A glutamate on a loop stands out in this site on a DUF6188 family protein from Gordonia, where it lies beside a second glutamate, several aromatic residues and a stretch of largely hydrophobic strands. The binder is a 125-residue nanobody, numbered sequentially along its chain. All structures and binding outcomes here are computed, and none has been checked by experiment.

Target sequence: MTSITDRSQTISEVVIEPYRIVIRTDLDWTVVLEVYDAVRSGEGAVIPPDEVPSTLESLTGRSVDRMTVDHPGTLSLTLDDRSRIDIGSDPTGRYEAWSVVAPDGIRAVSMPDGEVAFWDPPPAPQ

Starting nanobody: QVQLVESGGGVVQTGDSLMLSCTVSGHTSDNYIGGWFRQTPRKQREFVAAILWSGGWLIYGNSVKGRFTVSRDNAKNMVYLRMNSLKPEDTAVYFCAVQTPLTGTVYREENYDYWGQGTQVTVSS

In silico complex, binder last:
């Protein structure tokens, strides 16, 4: 388990687009879902892909207390009531499934091979 | 807003090297991803490589990993694709693309907001 952030932040907006779902927070973080065939509740129940957009929209106004990555390539959003949404990698291996972007840059990306690429804030440019 | 112009394409032999260039104009931020895609007449665009403009990381498509290198020149507003050990299968129109604002997701062509017109690379047997 790798922590992306432990800063609590409020989901300010969930935008449904033809090819992705974009979650924005009050701290200007962005979580993008491009493949959501492997989304689960923290209880392990699979959320059907056609229900993922409405499920995520219902989280608007809720606080996310933690964002973590578990193996293999699963992003976990832990909410203020300790419930969890788990977003898995692309089962077809073709695309990134999710990304997390902070105001200062990219933090994590689910790679098509099931790995997660992590970035710390870059050092000052030379 | 952002304009992209590719150059450097041509006809080469199997095993040759070639470098493509992409001039990025109208962009003023360190917050973009420059990408390369390629397309053959009967197929969808295939992701080739991407680079974060502010520096630090590179991503390659599996079919080109180890043979191609993406790089940038901040002073010239250029993104490059160096292609080594070229094969007939690399024959394609190569496109430069830019993602802004960033999502960090590079493999889908839909994630790129601006595209060049393409440059032909032909690798003969």

That glutamate is the target's Glu34, and its neighbour is Glu96. The nanobody meets them with CDR3, while CDR2 rests against the target's Trp119. Each round alters the current lead, initially the starting nanobody, and is compared with it. Substituted residues are always the binder's, and the residues they contact are the target's.

Round 1 puts lysine in place of Arg108, a CDR3 residue that forms a salt bridge with Glu34, hydrogen-bonds to its backbone and packs on Tyr95. With lysine introduced, predicted affinity falls sharply, and no reliable pose emerges. The charge is unchanged, so arginine's flat, multi-donor guanidinium group probably matters.

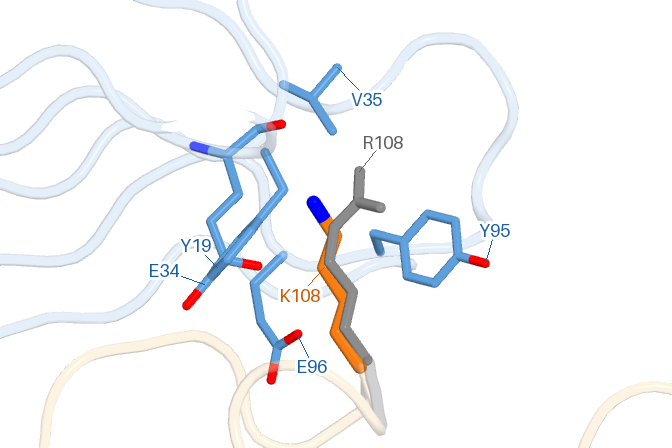
Lysine (orange) in place of Arg108 (gray), laid onto the earlier pose near the target's Glu34 and Tyr95 (blue). Dashes in these pictures mark polar contacts in a single prediction; the description keeps to bonds found in a majority of the models.

Round 2 tries histidine in place of Thr105, which hydrogen-bonds to Glu34 and lies against both glutamates from CDR3. If this substitution were made, binding would probably be badly compromised. The variant has no dependable pose, leaving no contacts to explain why.

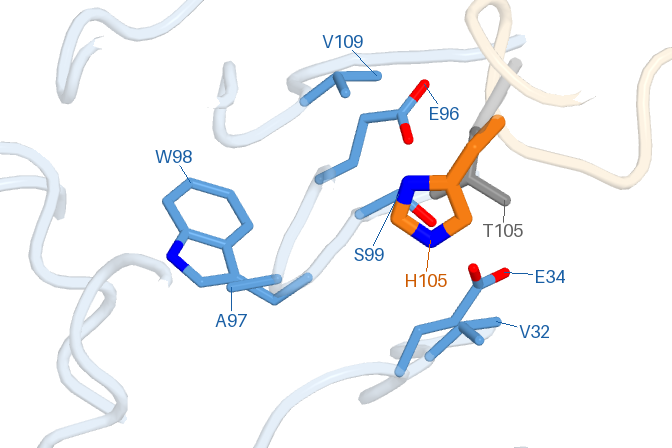
Histidine in place of Thr105, with the target's Val32, Glu34, Glu96 and Ser99.

Round 3 combines arginine in place of Leu102 with tryptophan in place of Tyr107, both in CDR3. The leucine grazes Val101 and Ile106; the tyrosine packs on Glu96, Met111 and Pro112 and makes a backbone hydrogen bond to Glu96. When you put both in, modelled affinity drops steeply and the pose becomes uncertain. A charge beside hydrophobic residues or an oversized ring could be responsible.

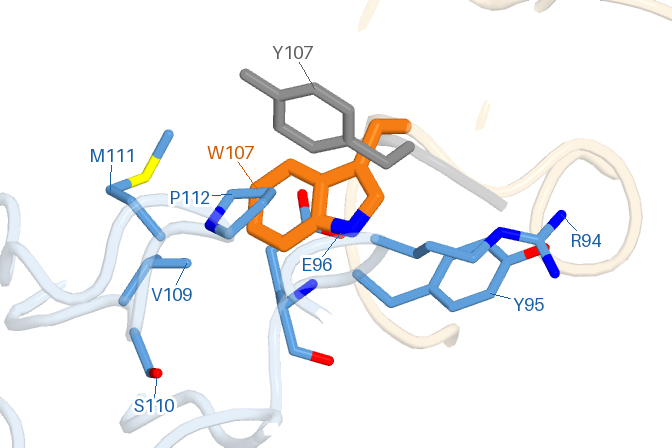
Tryptophan in place of Tyr107, laid onto the earlier pose near the target's Glu96, Met111 and Pro112.

Round 4 places glutamate at CDR3's Asn111, a hydrogen-bond partner of Glu34. With glutamate introduced, predicted affinity falls a long way, and no convincing complex forms. Exchanging a donor for a negative charge likely sets up repulsion with Glu34.

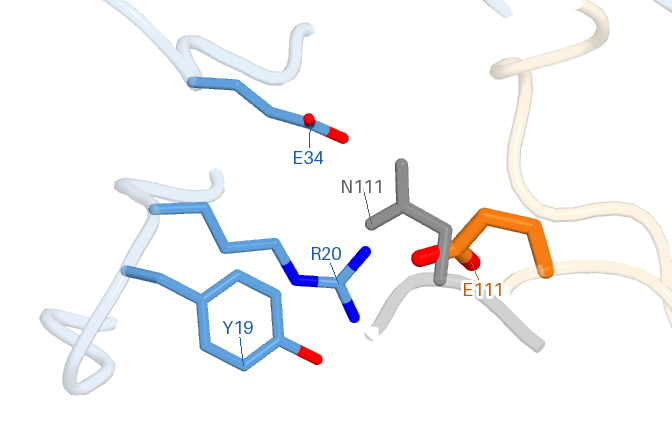
Glutamate in place of Asn111, with the target's Tyr19, Arg20 and Glu34.

Round 5 tests methionine in place of Leu102, at its light contact with Val101 and Ile106. If this were made, binding would probably be about the same. Methionine packs on Ile106, while the binder's Tyr107 loses Met111, so the changes may offset each other. The starting nanobody remains the current lead.

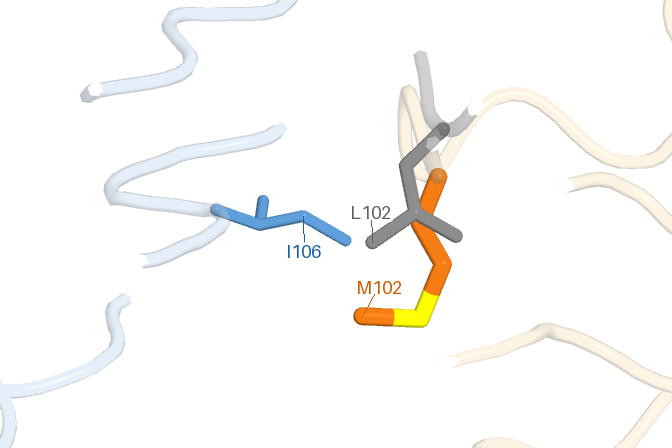
Methionine in place of Leu102, beside the target's Ile106.

Round 6 pairs histidine in place of Thr105, next to the two glutamates, with tryptophan in place of Glu110, a CDR3 residue resting on Tyr19. When you put both in, predicted affinity rises greatly, and this design becomes the current lead.

His105 packs on Val32, Glu34, Glu96, Trp98 and Ser99, and hydrogen-bonds to Glu34 and to Ser99's side chain and backbone. Trp110 keeps the Tyr19 contact and hydrogen-bonds to Glu34. The binder's Arg108 gains packing on Glu34, though its Tyr107 loses Met111 and the backbone bond to Glu96. Since histidine alone fared poorly, it seems to need the change at 110, perhaps because that removes a negative charge near Glu34.

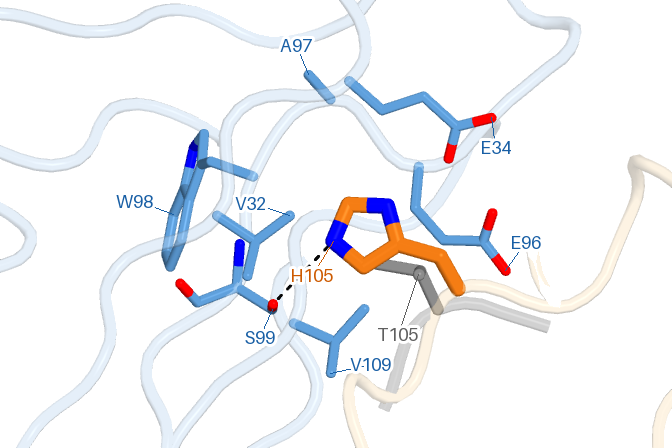
Histidine in place of Thr105, among the target's Val32, Glu34, Glu96, Trp98 and Ser99.

Round 7 restores threonine in place of His105, with its broad set of contacts, and keeps Trp110. With threonine back, computed affinity falls sharply. It still engages both glutamates but misses Val32, Trp98 and Ser99, and the binder's Arg108 stops packing on Glu34. Tryptophan alone therefore does not account for the gain in round 6.

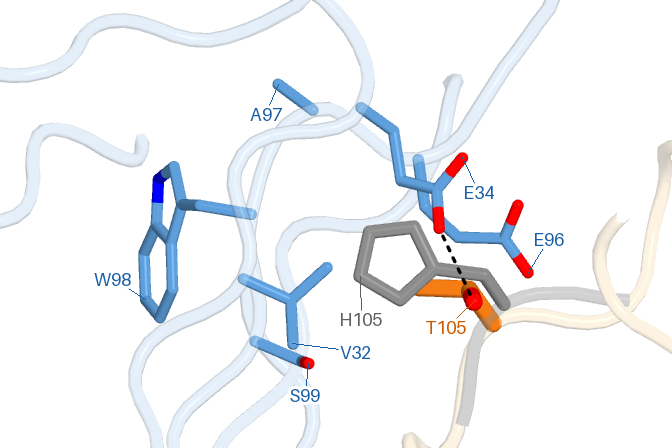
Threonine in place of His105, with the target's Glu34, Glu96, Trp98 and Ser99.

Round 8 tries serine in place of His105, the residue bridging Glu34 and Ser99. If serine were used, binding would probably be severely weakened. No trustworthy pose results; like threonine, serine is presumably too short to span this pocket.

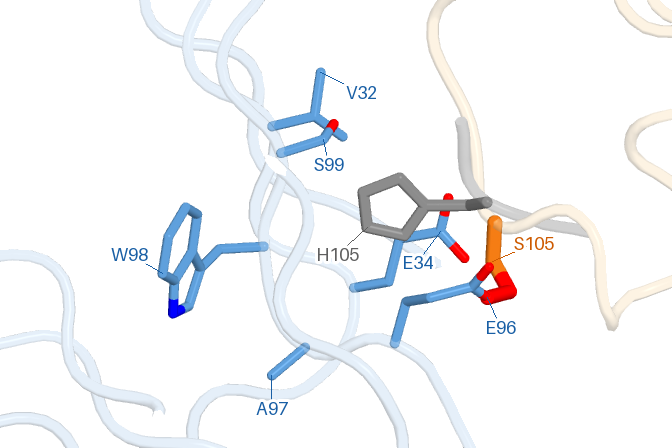
Serine in place of His105, with the target's Val32, Glu34 and Ser99.

Round 9 sets threonine in place of His105 again, alongside tyrosine in place of Asn111, which only brushes Glu34 in the current lead. When you put both in, expected affinity falls heavily and the model finds no settled pose. Losing histidine is already costly, so tyrosine's own effect is unclear.

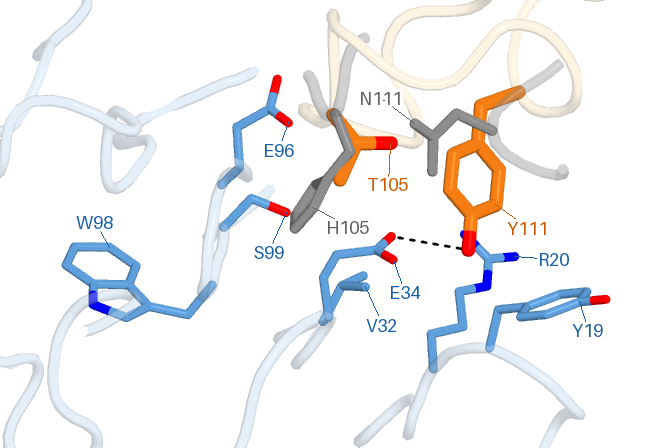
Threonine in place of His105 and tyrosine in place of Asn111, with the target's Tyr19, Glu34 and Ser99.

Round 10 introduces serine in place of Thr103 and glutamate in place of Trp110. The CDR3 threonine packs on Val32 and bonds through its backbone to Ser99; the tryptophan touches Tyr19 and Glu34. With both introduced, predicted affinity falls steeply, without a credible pose. This recreates the His105 and Glu110 pairing of round 2, which may be explanation enough, although serine also lacks threonine's methyl group.

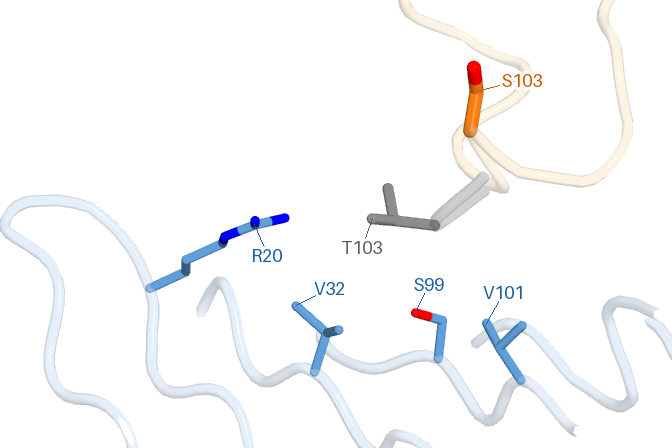
Serine in place of Thr103, with the target's Val32 and Ser99.

Round 11 uses serine in place of Trp57 and arginine in place of Tyr107. In the current lead, the CDR2 tryptophan covers Val109, Met111 and Trp119, and the tyrosine lies against Tyr95, Glu96 and Pro112. If both substitutions were made, binding would probably be greatly compromised. Ser57 makes no lasting contact, Arg107 hardly reaches Glu96, and the pose moves, separating the binder's Thr103 from Val32 and breaking Trp110's bond to Glu34. Losing two aromatic surfaces is the likely cause.

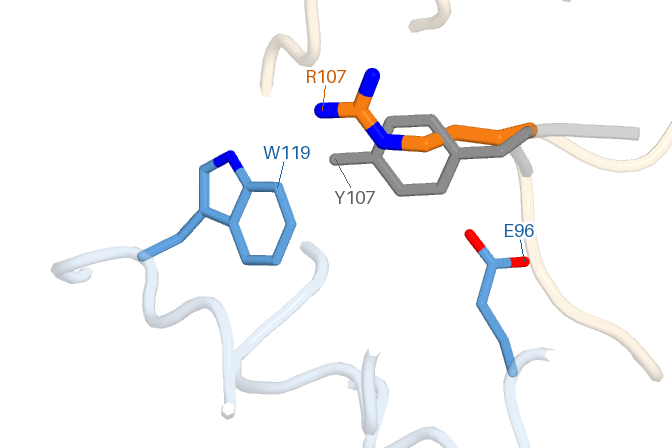
Arginine in place of Tyr107, with the old binder laid onto the new pose near the target's Glu96 and Trp119.

Round 12 brings leucine in place of Ile59, a CDR2 residue just touching Met111, and phenylalanine in place of Leu102, now packed on Ile106. When you put both in, modelled affinity falls. Leu59 stays marginal and Phe102 adds a contact with Trp119, but the binder's Leu52 loses Trp119, Thr103 loses Val32, and Trp110 loses its bond to Glu34. The larger ring may crowd its neighbours, though it is not tested alone.

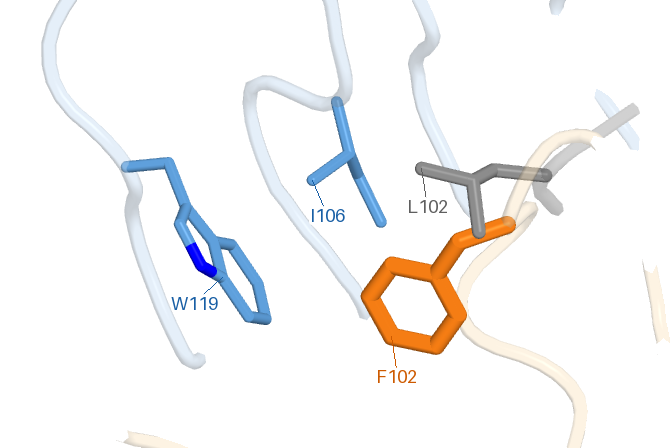
Phenylalanine in place of Leu102, with the target's Ile106 and Trp119.

Round 13 puts tyrosine in place of both Trp57, on the patch around Met111, and Trp110, against Tyr19 and Glu34. With both introduced, predicted affinity holds roughly steady, and the current lead stands. Tyr57 keeps Met111 and Trp119 but loses Val109, Tyr110 keeps only Tyr19, and the binder's His105 gains a bond to the Glu96 backbone. Smaller aromatic rings seem sufficient, and the hydrogen bond from 110 to Glu34 looks dispensable.

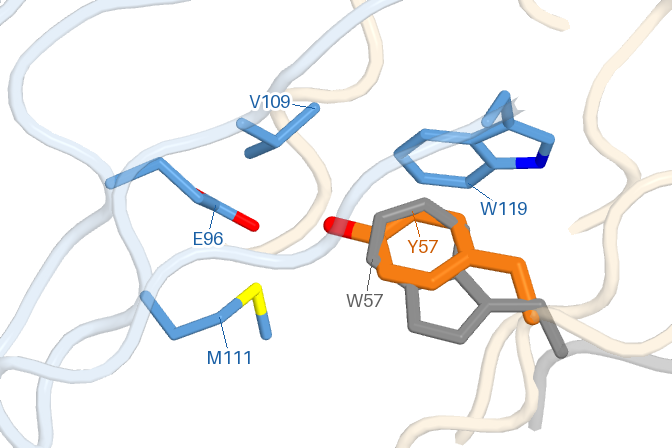
Tyrosine in place of Trp57, with the target's Val109, Met111 and Trp119.

Round 14 tries threonine in place of Val106, a CDR3 residue bonded to Glu96 through its backbone. If this were made, binding would probably be improved, and the variant becomes the current lead. Threonine keeps that bond, adds another to Glu96 and packs against it. The binder's His105 also bonds to the Glu96 backbone, while Trp110's bond to Glu34 disappears. A hydroxyl on a valine-shaped side chain plausibly suits the nearby carboxylate.

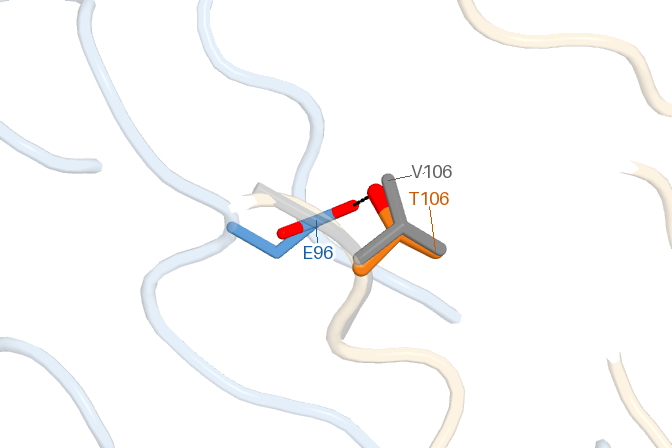
Threonine in place of Val106, beside the target's Glu96.

Round 15 combines leucine in place of Gly104 with isoleucine in place of Arg108. The CDR3 glycine skims Glu96, Ile106 and Val109; the arginine forms a salt bridge with Glu34 and packs on it and Tyr95. When you put both in, predicted affinity falls sharply and no reliable pose remains. Losing arginine could suffice, given round 1, and leucine may also crowd the loop.

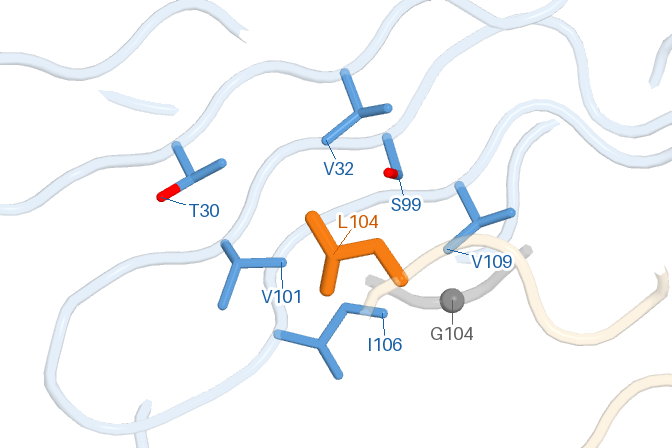
Leucine in place of Gly104, with the target's Val101, Ile106 and Val109.

Round 16 has phenylalanine in place of Leu52, which meets Trp119 from CDR2, and glutamate in place of Thr103, which contacts Val32 and Ser99. With both introduced, computed affinity falls. Phe52 packs on Met111 and Trp119, but Glu103 only grazes Ser99, Val101 and Ile106. The pose shifts: the binder's Ser54 bonds to Trp119, Trp57 trades Val109 and Trp119 for Glu115 and Ala117, and His105 stops packing on Glu34. A carboxylate probably suits the valine-lined spot poorly, though either substitution could drive the shift.

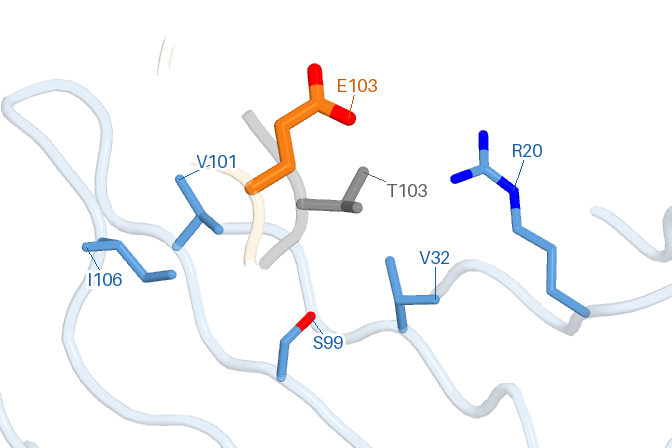
Glutamate in place of Thr103, with the target's Val32, Ser99, Val101 and Ile106.

The best design is that of round 14, carrying His105, Thr106 and Trp110. It has a confidently modelled interface and is predicted to bind far better than the starting nanobody.

Final nanobody: QVQLVESGGGVVQTGDSLMLSCTVSGHTSDNYIGGWFRQTPRKQREFVAAILWSGGWLIYGNSVKGRFTVSRDNAKNMVYLRMNSLKPEDTAVYFCAVQTPLTGHTYREWNYDYWGQGTQVTVSS

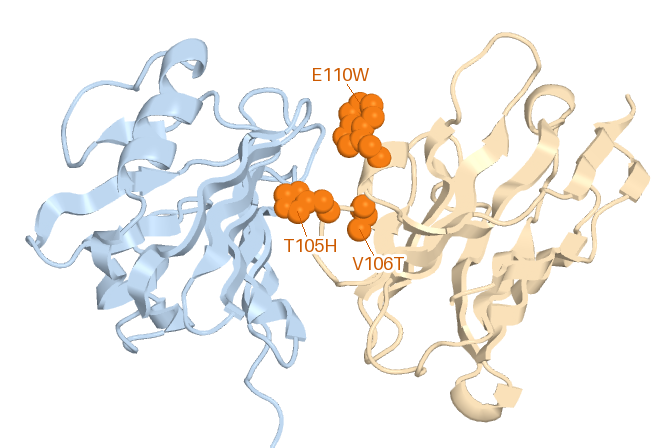
The whole final complex, with the target pale blue, the binder pale orange and the side chains that differ from the start as orange spheres.

Against this target, the predictions favor a CDR3 that surrounds the two glutamates with hydrogen-bond donors: Arg108 and Asn111 at Glu34, Thr106 at Glu96, and His105 reaching from both to Ser99. The histidine is favored when accompanied by an aromatic residue at 110, packed on Tyr19. The preferred designs also keep Thr103 against Val32, Tyr107 against Pro112, and leucine or methionine at 102, with Leu52 and an aromatic residue at 57 covering the patch around Trp119.

The predictions disfavor acidic side chains near Glu34, replacing Arg108 even with lysine, and shrinking His105 once Trp110 is present. Extra bulk at 102 or 104, glutamate at 103 and loss of the rings at 57 and 107 also look unfavorable, though that evidence comes only from paired substitutions.